Biochemist: This site on the putative DNA-binding protein of the MmcQ/YjbR family mixes aromatic and aliphatic side chains with charged ones. How does a 64-residue minibinder cover the greasy parts without stranding charges away from water?

The target sequence is: MTDASSLPDSPLAGLRAYALTYPEAWEDHPWGETVVKVRQKIFVFLGRDGAAGCHVTVKLPRSAPFALDMANCAPTGYGLGRAGWITATFGAGEDVPLDLLRAWIKESYQAVAPKKLAARLDTQAATGGAGGEPTA

The starting binder is: MTLEEFKRLVEEGESVDLVGAMFVRKVKEGKSTKEVVAILKQFQSLIPEYSEELSRFIEEVEKQ

Predicted starting complex, target first:
């Protein structure tokens, strides 16, 4: 069953699992959607988009200009784009750029989390993480 | 309906705009623009303290 380097077919499941590795990250399911929070603040939305598509919404204070150059990314509506929130939408069968989205989830966590928690990511990234994985 | 989750997230400290964006996306699943607008207008009468935000959400929905 296992394909070399392959993950399950659900890219949202992989992104959810990744987001939950961050310090004090926890998930909630308002209206059945998946969000991941730090303390009481959402840092990523992971949702299905009706007809077999999906969307990922993250806060990108640094990467928003780059993200907005991509066809499948738009400022999150209802005024949130001014705060740096971006929604990436993927249709059925569309490739999902998991490495990019994981980097965006990290940026979003850093933007949303209390500074002390975000600083632990720098320790993990800088040291190479010899057993220093964040715990949920 | 689902107003309780809207209120819970806002009362826990989340932005009304962020909660609203998530809520409107959910409401739009399988519904016409008219149906979504009617639901949002009902919410305006139930939580009038967020009426201005809900008006912006309605305007956004009607543009699509």
């Amino acid at each position: 069953m296992t394909d070399a380097s392959s993950l399950p077919d659900s890219p949202l499941a992989g992104l959810r699992a990744y987001a939950l590795t961050y310090p004090e990250a926890w998930e909630d399911h308002p209206w059945g959607e998946t969000v991941v929070k730090v303390r009481q603040k959402i840092f990523v939305f992971l949702g299905r988009d009706g007809a077999a598509g999906c969307h990922v919404t993250v806060k990108l204070p640094r990467s928003a200009p780059f993200a907005l150059d991509m066809a499948n990314c738009a400022p999150t509506g209802y005024g949130l784009g001014r705060a740096g929130w971006i929604t990436a939408t993927f249709g059925a069968g569309e490739d999902v750029p998991l490495d990019l989205l994981r980097a965006w989830i990290k940026e979003s966590y850093q933007a949303v989390a209390p500074k002390k928690l975000a600083a632990r990511l720098d320790t993990q990234a800088a040291t190479g993480g010899a057993g220093g994985e964040p715990t949920a | 309906m689902t107003l309780e989750e809207f209120k819970r997230l806002v009362e826990e400290g989340e932005s009304v705009d962020l909660v609203g964006a998530m809520f409107v996306r959910k409401v739009k699943e399988g519904k016409s623009t008219k149906e979504v607008v009617a639901i949002l207008k009902q919410f305006q009468s139930l939580i009038p303290e967020y009426s201005e935000e809900l008006s912006r959400f309605i305007e956004e929905v009607e543009k699509q």

Structural biologist: Initially, binder helix 1 lies against target P30 and W31, helix 2 spans target W31, F45, Y78 and L80, and helix 4 touches target Y78. Every structure and binding effect here is computed, not measured. Each trial is compared with the parent, the best design up to that point.

Biochemist: Does E5→D/E60→K make this binder stickier to the target?

Structural biologist: Yes, it is predicted to be stickier, and becomes the parent. Binder D5 keeps the glutamate's contacts with target P30 and W31. K60 still rests against target Y78 and adds a hydrogen bond to its backbone, while binder Q64 also reaches that tyrosine. Lysine's ability to donate hydrogen bonds may help, but neither substitution is tested alone.

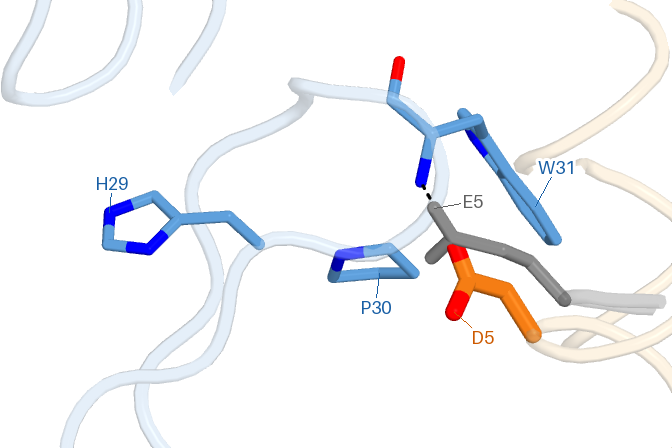
E5→D beside target H29, P30 and W31, with the old side chain gray, the new one orange and target residues blue. Dashes in these pictures mark polar contacts in a single prediction; a bond that most other predictions lack is treated as absent in the text.

Biochemist: Is the interaction likely to be reinforced by E12→W/K26→L?

Structural biologist: No, it is expected to be badly undermined. In the parent, binder E12 and K26 form salt bridges with target K37 and E33, respectively. Neither hydrophobic replacement can pair with a charge, but the variant cannot be placed reliably on the target, so its contacts are unknown.

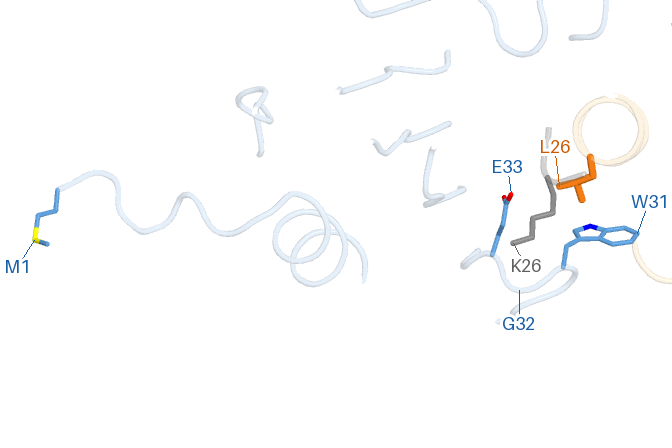
K26→L with target W31, G32 and E33.

Biochemist: Does T2→A/V36→I/I47→L make it bind better?

Structural biologist: Yes, predicted binding goes up, and all three carry forward. Binder T2 only grazes target W31, whereas A2 hydrogen-bonds to it through the backbone. Binder positions 36 and 47 make no lasting target contact before or after. They might adjust the binder's own packing, but the credit cannot be divided.

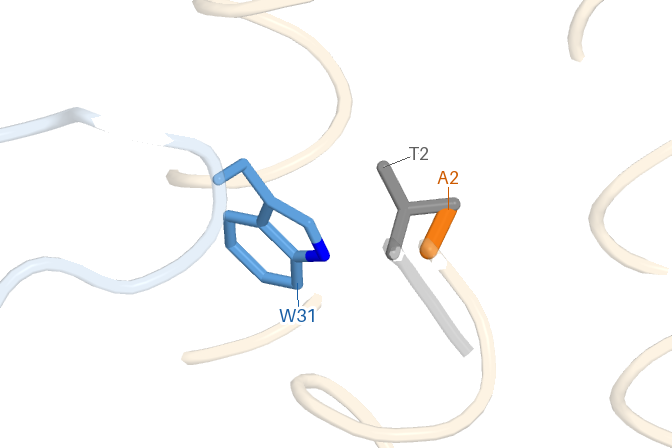
T2→A beside target W31.

Biochemist: What's the verdict on E12→Q?

Structural biologist: Neutral: modelled binding is about unchanged, so the parent stays. The salt bridge to target K37 becomes a hydrogen bond, and contact with target Q40 persists. A neutral polar partner apparently serves this lysine about as well as a charged one.

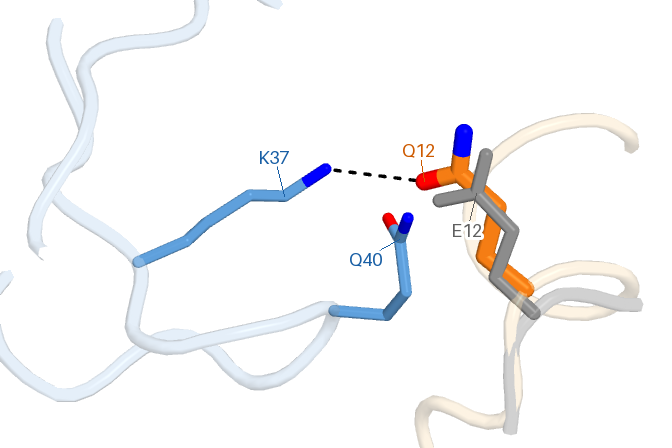
E12→Q with target K37 and Q40.

Biochemist: Is the binder stickier with E12→M/M22→R?

Structural biologist: No, it is predicted to be far less sticky. Binder M12 touches target W26 and Q40 but gives up the bridge to K37. Binder M22 lies against target I42 and F45; arginine keeps the latter and engages target E33 and T57, while binder K26 loses its own bridge to E33. Putting a charge in a greasy spot may be costly, though either substitution could contribute.

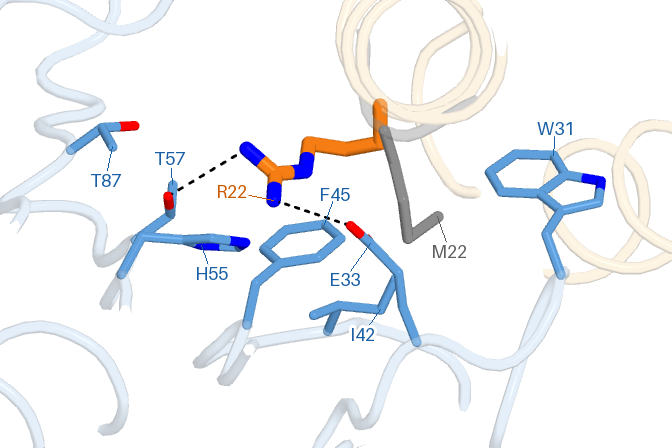
M22→R among target E33, I42, F45 and T57.

Biochemist: Would R8→Y/V61→F reinforce the interaction?

Structural biologist: No, the prediction has it undermined. Binder R8 forms a salt bridge with target D28, despite sitting near the positive target K37. Tyrosine hydrogen-bonds to both instead, and binder position 61 touches target Y78 either way. Losing the charge pair is a plausible cost, but the bulkier F61 could also matter.

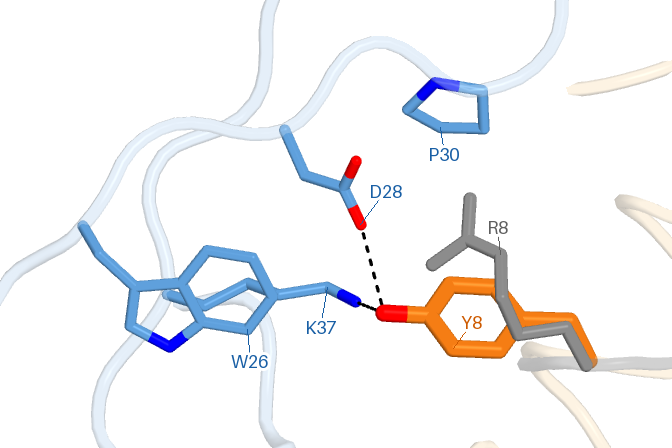
R8→Y with target W26, D28, P30 and K37.

Biochemist: Does L9→D/G13→A/V19→L improve binding?

Structural biologist: No, it is computed to bind worse. Binder position 9 loses its contact with target P30, and position 13 its backbone hydrogen bond to target K41. Binder L19 reaches target P30 and I42 as well as W31, but the whole binder shifts, and its A2 and D5 lose their hydrogen bonds to W31. The new contacts seem not to repay that disruption.

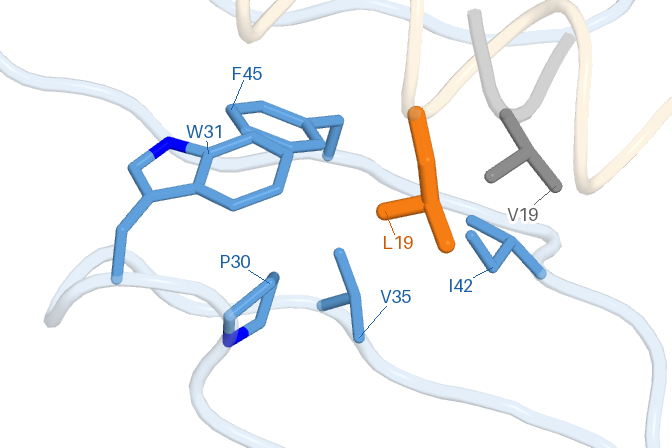
V19→L among target P30, W31, V35, I42 and F45.

Biochemist: What's the verdict on F6→E/E14→Y?

Structural biologist: Unfavourable, with much weaker predicted binding. In the parent, binder F6 leans on target W31, and E14 hydrogen-bonds to the backbone of target I42. The variant has no dependable bound arrangement, so I can only suspect that a carboxylate covers tryptophan poorly or that tyrosine fits the binder's loop badly.

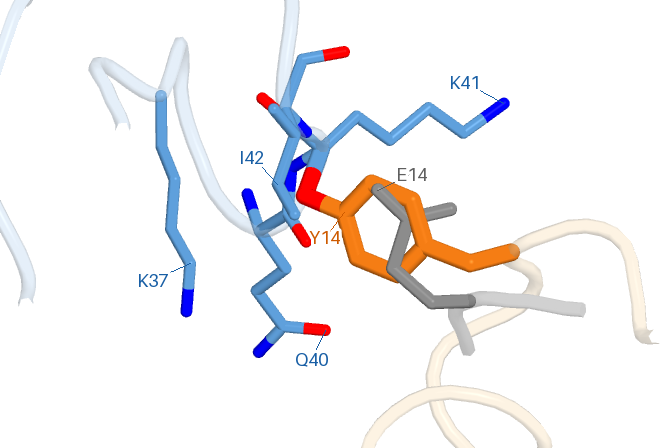
E14→Y with target K37, Q40, K41 and I42.

Biochemist: Does A21→M make the binder stickier?

Structural biologist: Yes, far stickier in the prediction, and this becomes the parent. Alanine touches only target Y78, whereas methionine reaches target F45, T76, Y78 and L80. Its long, flexible, nonpolar side chain probably fills space that a methyl group leaves open. Nearby, binder L18 gains contact with target I42, and binder R25 with target F45.

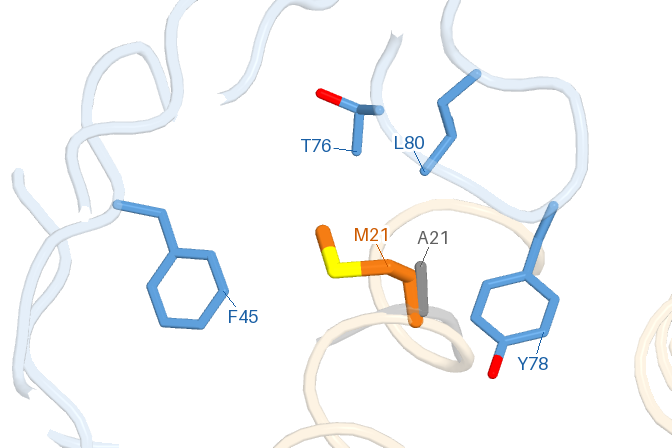
A21→M among target F45, T76, Y78 and L80.

Biochemist: Is E14→Q likely to reinforce the interaction?

Structural biologist: No, it is expected to undermine it severely. The hydrogen bond moves from the backbone of target I42 to that of Q40, and binder R25 loses its contacts with target F45 and D49. Glutamine replaces an accepting oxygen with a donating group, which may alter how the binder seats despite the similar size.

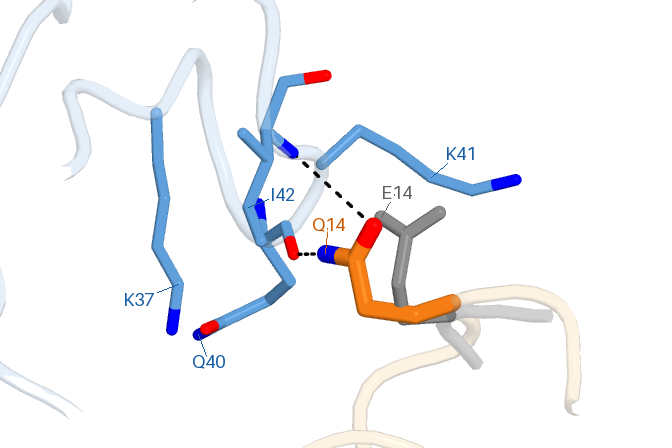
E14→Q beside target Q40, K41 and I42.

Biochemist: Does it bind better with R8→L?

Structural biologist: No, computed binding is far worse. The bridge to target D28 disappears, and leucine finds no stable partner. Binder A2 and D5 also lose their hydrogen bonds to target W31, suggesting that the arginine helps hold helix 1 in position.

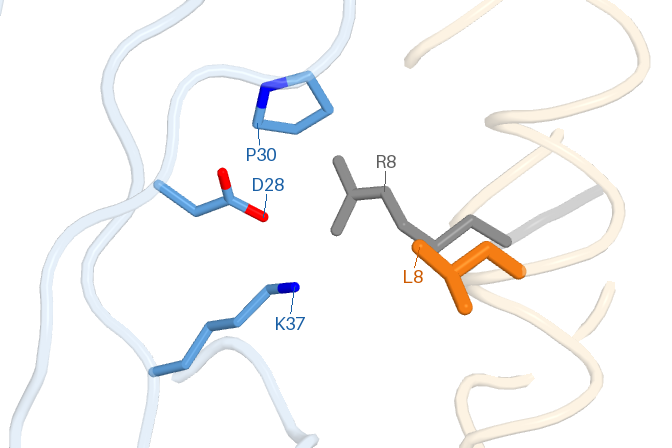
R8→L with target D28, P30 and K37.

Biochemist: How do you judge F6→K/L18→I/E29→K?

Structural biologist: Strongly unfavourable for predicted binding. In the parent, binder F6 meets target W31, L18 meets target I42, L80 and W85, and E29 just brushes target G50. Disturbing two hydrophobic contacts could be responsible, but the variant's placement is too uncertain to tell.

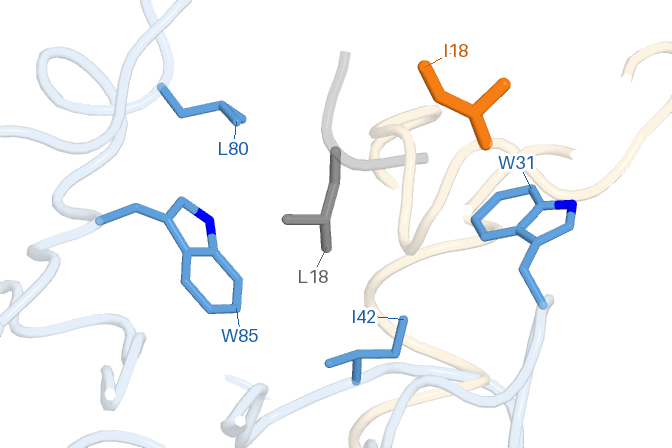
L18→I, with the variant laid onto the parent's pose, near target W31, I42, L80 and W85.

Biochemist: Does A2→T/E12→D make it stickier?

Structural biologist: No, it is modelled as about equally sticky, and the parent stays. Threonine keeps the backbone hydrogen bond to target W31 here, so that bond does not require alanine. The shorter D12 still touches target Q40 but no longer bridges to target K37, again suggesting that this charge pair is dispensable.

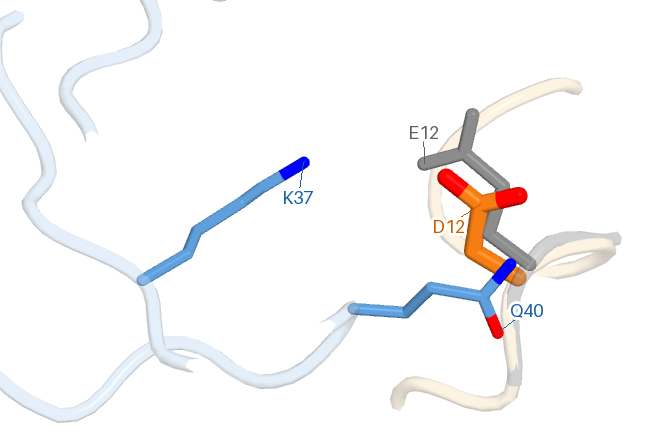
E12→D beside target K37 and Q40.

Biochemist: Would L18→I alone reinforce the interaction?

Structural biologist: No, it is predicted to undermine it. Isoleucine retains target L80 and W85 but exchanges I42 for F45. Binder D17 loses target L80, and binder R25 its bridge to target D49. Branching closer to the backbone may change the fit enough to unsettle helix 2.

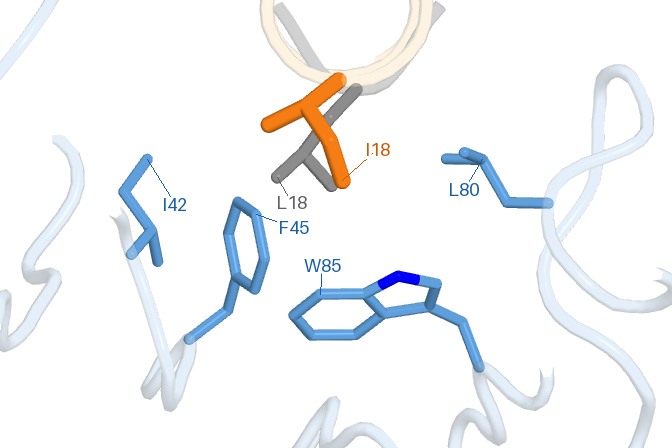
L18→I among target I42, F45, L80 and W85.

Biochemist: Does F57→W make it bind the target better?

Structural biologist: No, predicted binding falls sharply. Either ring contacts target Y78, but with tryptophan, binder V61 loses that tyrosine, binder D17 loses target L80, and binder V19 loses target W31. The larger ring may push the surfaces out of register.

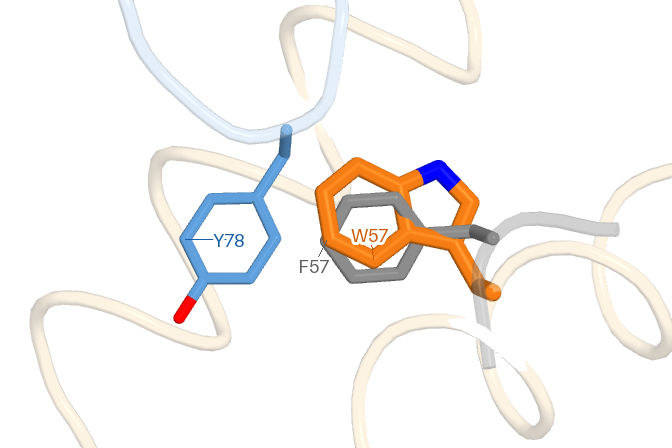
F57→W beside target Y78.

Biochemist: What's the verdict on F6→M/D17→E/V61→W?

Structural biologist: Unfavourable, with far weaker binding expected. Binder M6 and W61 maintain contact with target W31 and Y78, respectively, but E17 scarcely reaches target L80, which D17 lies against. Binder L18 also loses target I42, and M21 loses target F45. Looser central packing may explain the result, though no single substitution can be blamed.

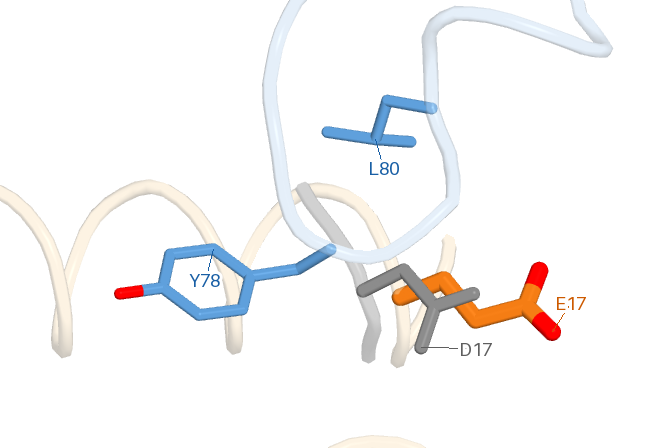
D17→E with target Y78 and L80.

Biochemist: Is the binder stickier with R8→Y/K60→M/V61→L?

Structural biologist: No, it is computed to be much less sticky. Tyrosine again replaces the bridge to target D28 with hydrogen bonds. Binder positions 60 and 61 still touch target Y78, but methionine cannot donate lysine's hydrogen bond to its backbone. Those polar losses on two different helices may add up.

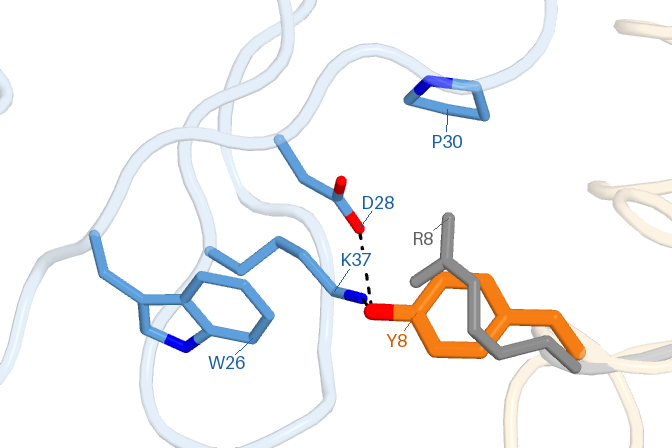
R8→Y near target W26, D28, P30 and K37.

Biochemist: Is the interaction likely to be reinforced by F23→V?

Structural biologist: No, it is undermined in the prediction. Valine still touches target W31, but presumably covers less of it than an aromatic ring does. Along helix 2, binder D17, L18 and R25 lose contact with target L80, I42 and F45, respectively.

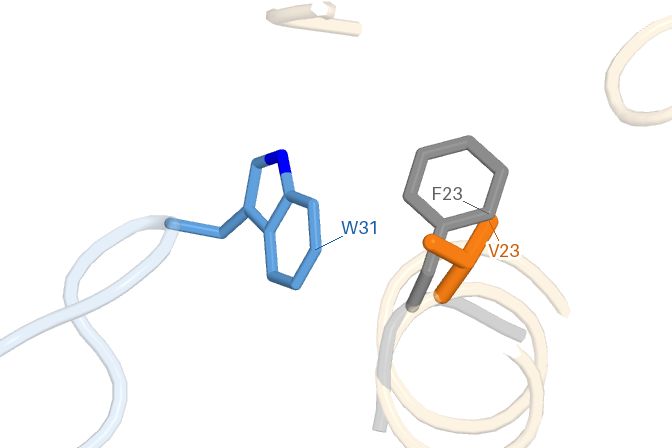
F23→V beside target W31.

Biochemist: Which design comes out best overall?

Structural biologist: The one carrying T2→A/E5→D/A21→M/V36→I/I47→L/E60→K. It is predicted to bind far better than the start, with a confidently modelled interface.

Its sequence is: MALEDFKRLVEEGESVDLVGMMFVRKVKEGKSTKEIVAILKQFQSLLPEYSEELSRFIEKVEKQ

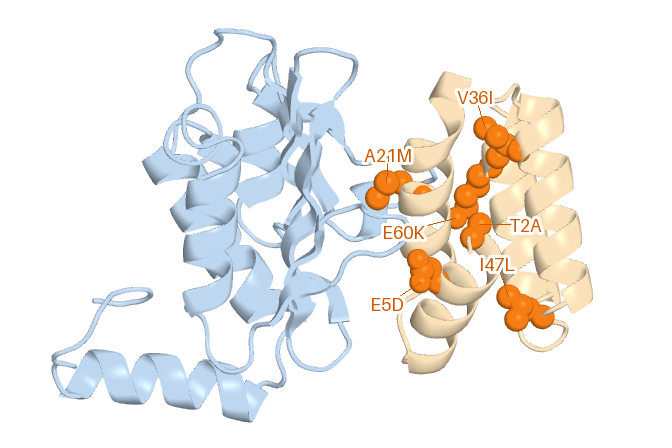
The whole final complex, with the target pale blue, the binder pale orange and side chains that differ from the start as orange spheres.

Biochemist: So what does this target want from a binder?

Structural biologist: The predictions favour a closely fitted hydrophobic centre. The clearest gain is methionine at binder position 21, reaching target F45, T76, Y78 and L80, with binder L18 and M22 alongside. Binder rings F6 and F23 meet target W31, while binder F57, V61 and the hydrogen-bonding K60 gather around target Y78.

Around that centre, they favour a positive arginine at binder position 8 for target D28, and glutamate at 14 for the backbone of target I42. Binder R25 and K26 pair with target D49 and E33, though neither is tested alone. Binder position 12 is more forgiving, accepting glutamine or aspartate.

They argue against neutralising binder R8 or E14, shrinking F23 or enlarging F57 and, less certainly, against putting charges at hydrophobic positions 6, 9 and 22. Even a substitution as conservative as L18→I weakens predicted binding, so a side chain's shape appears to matter along with its chemical class.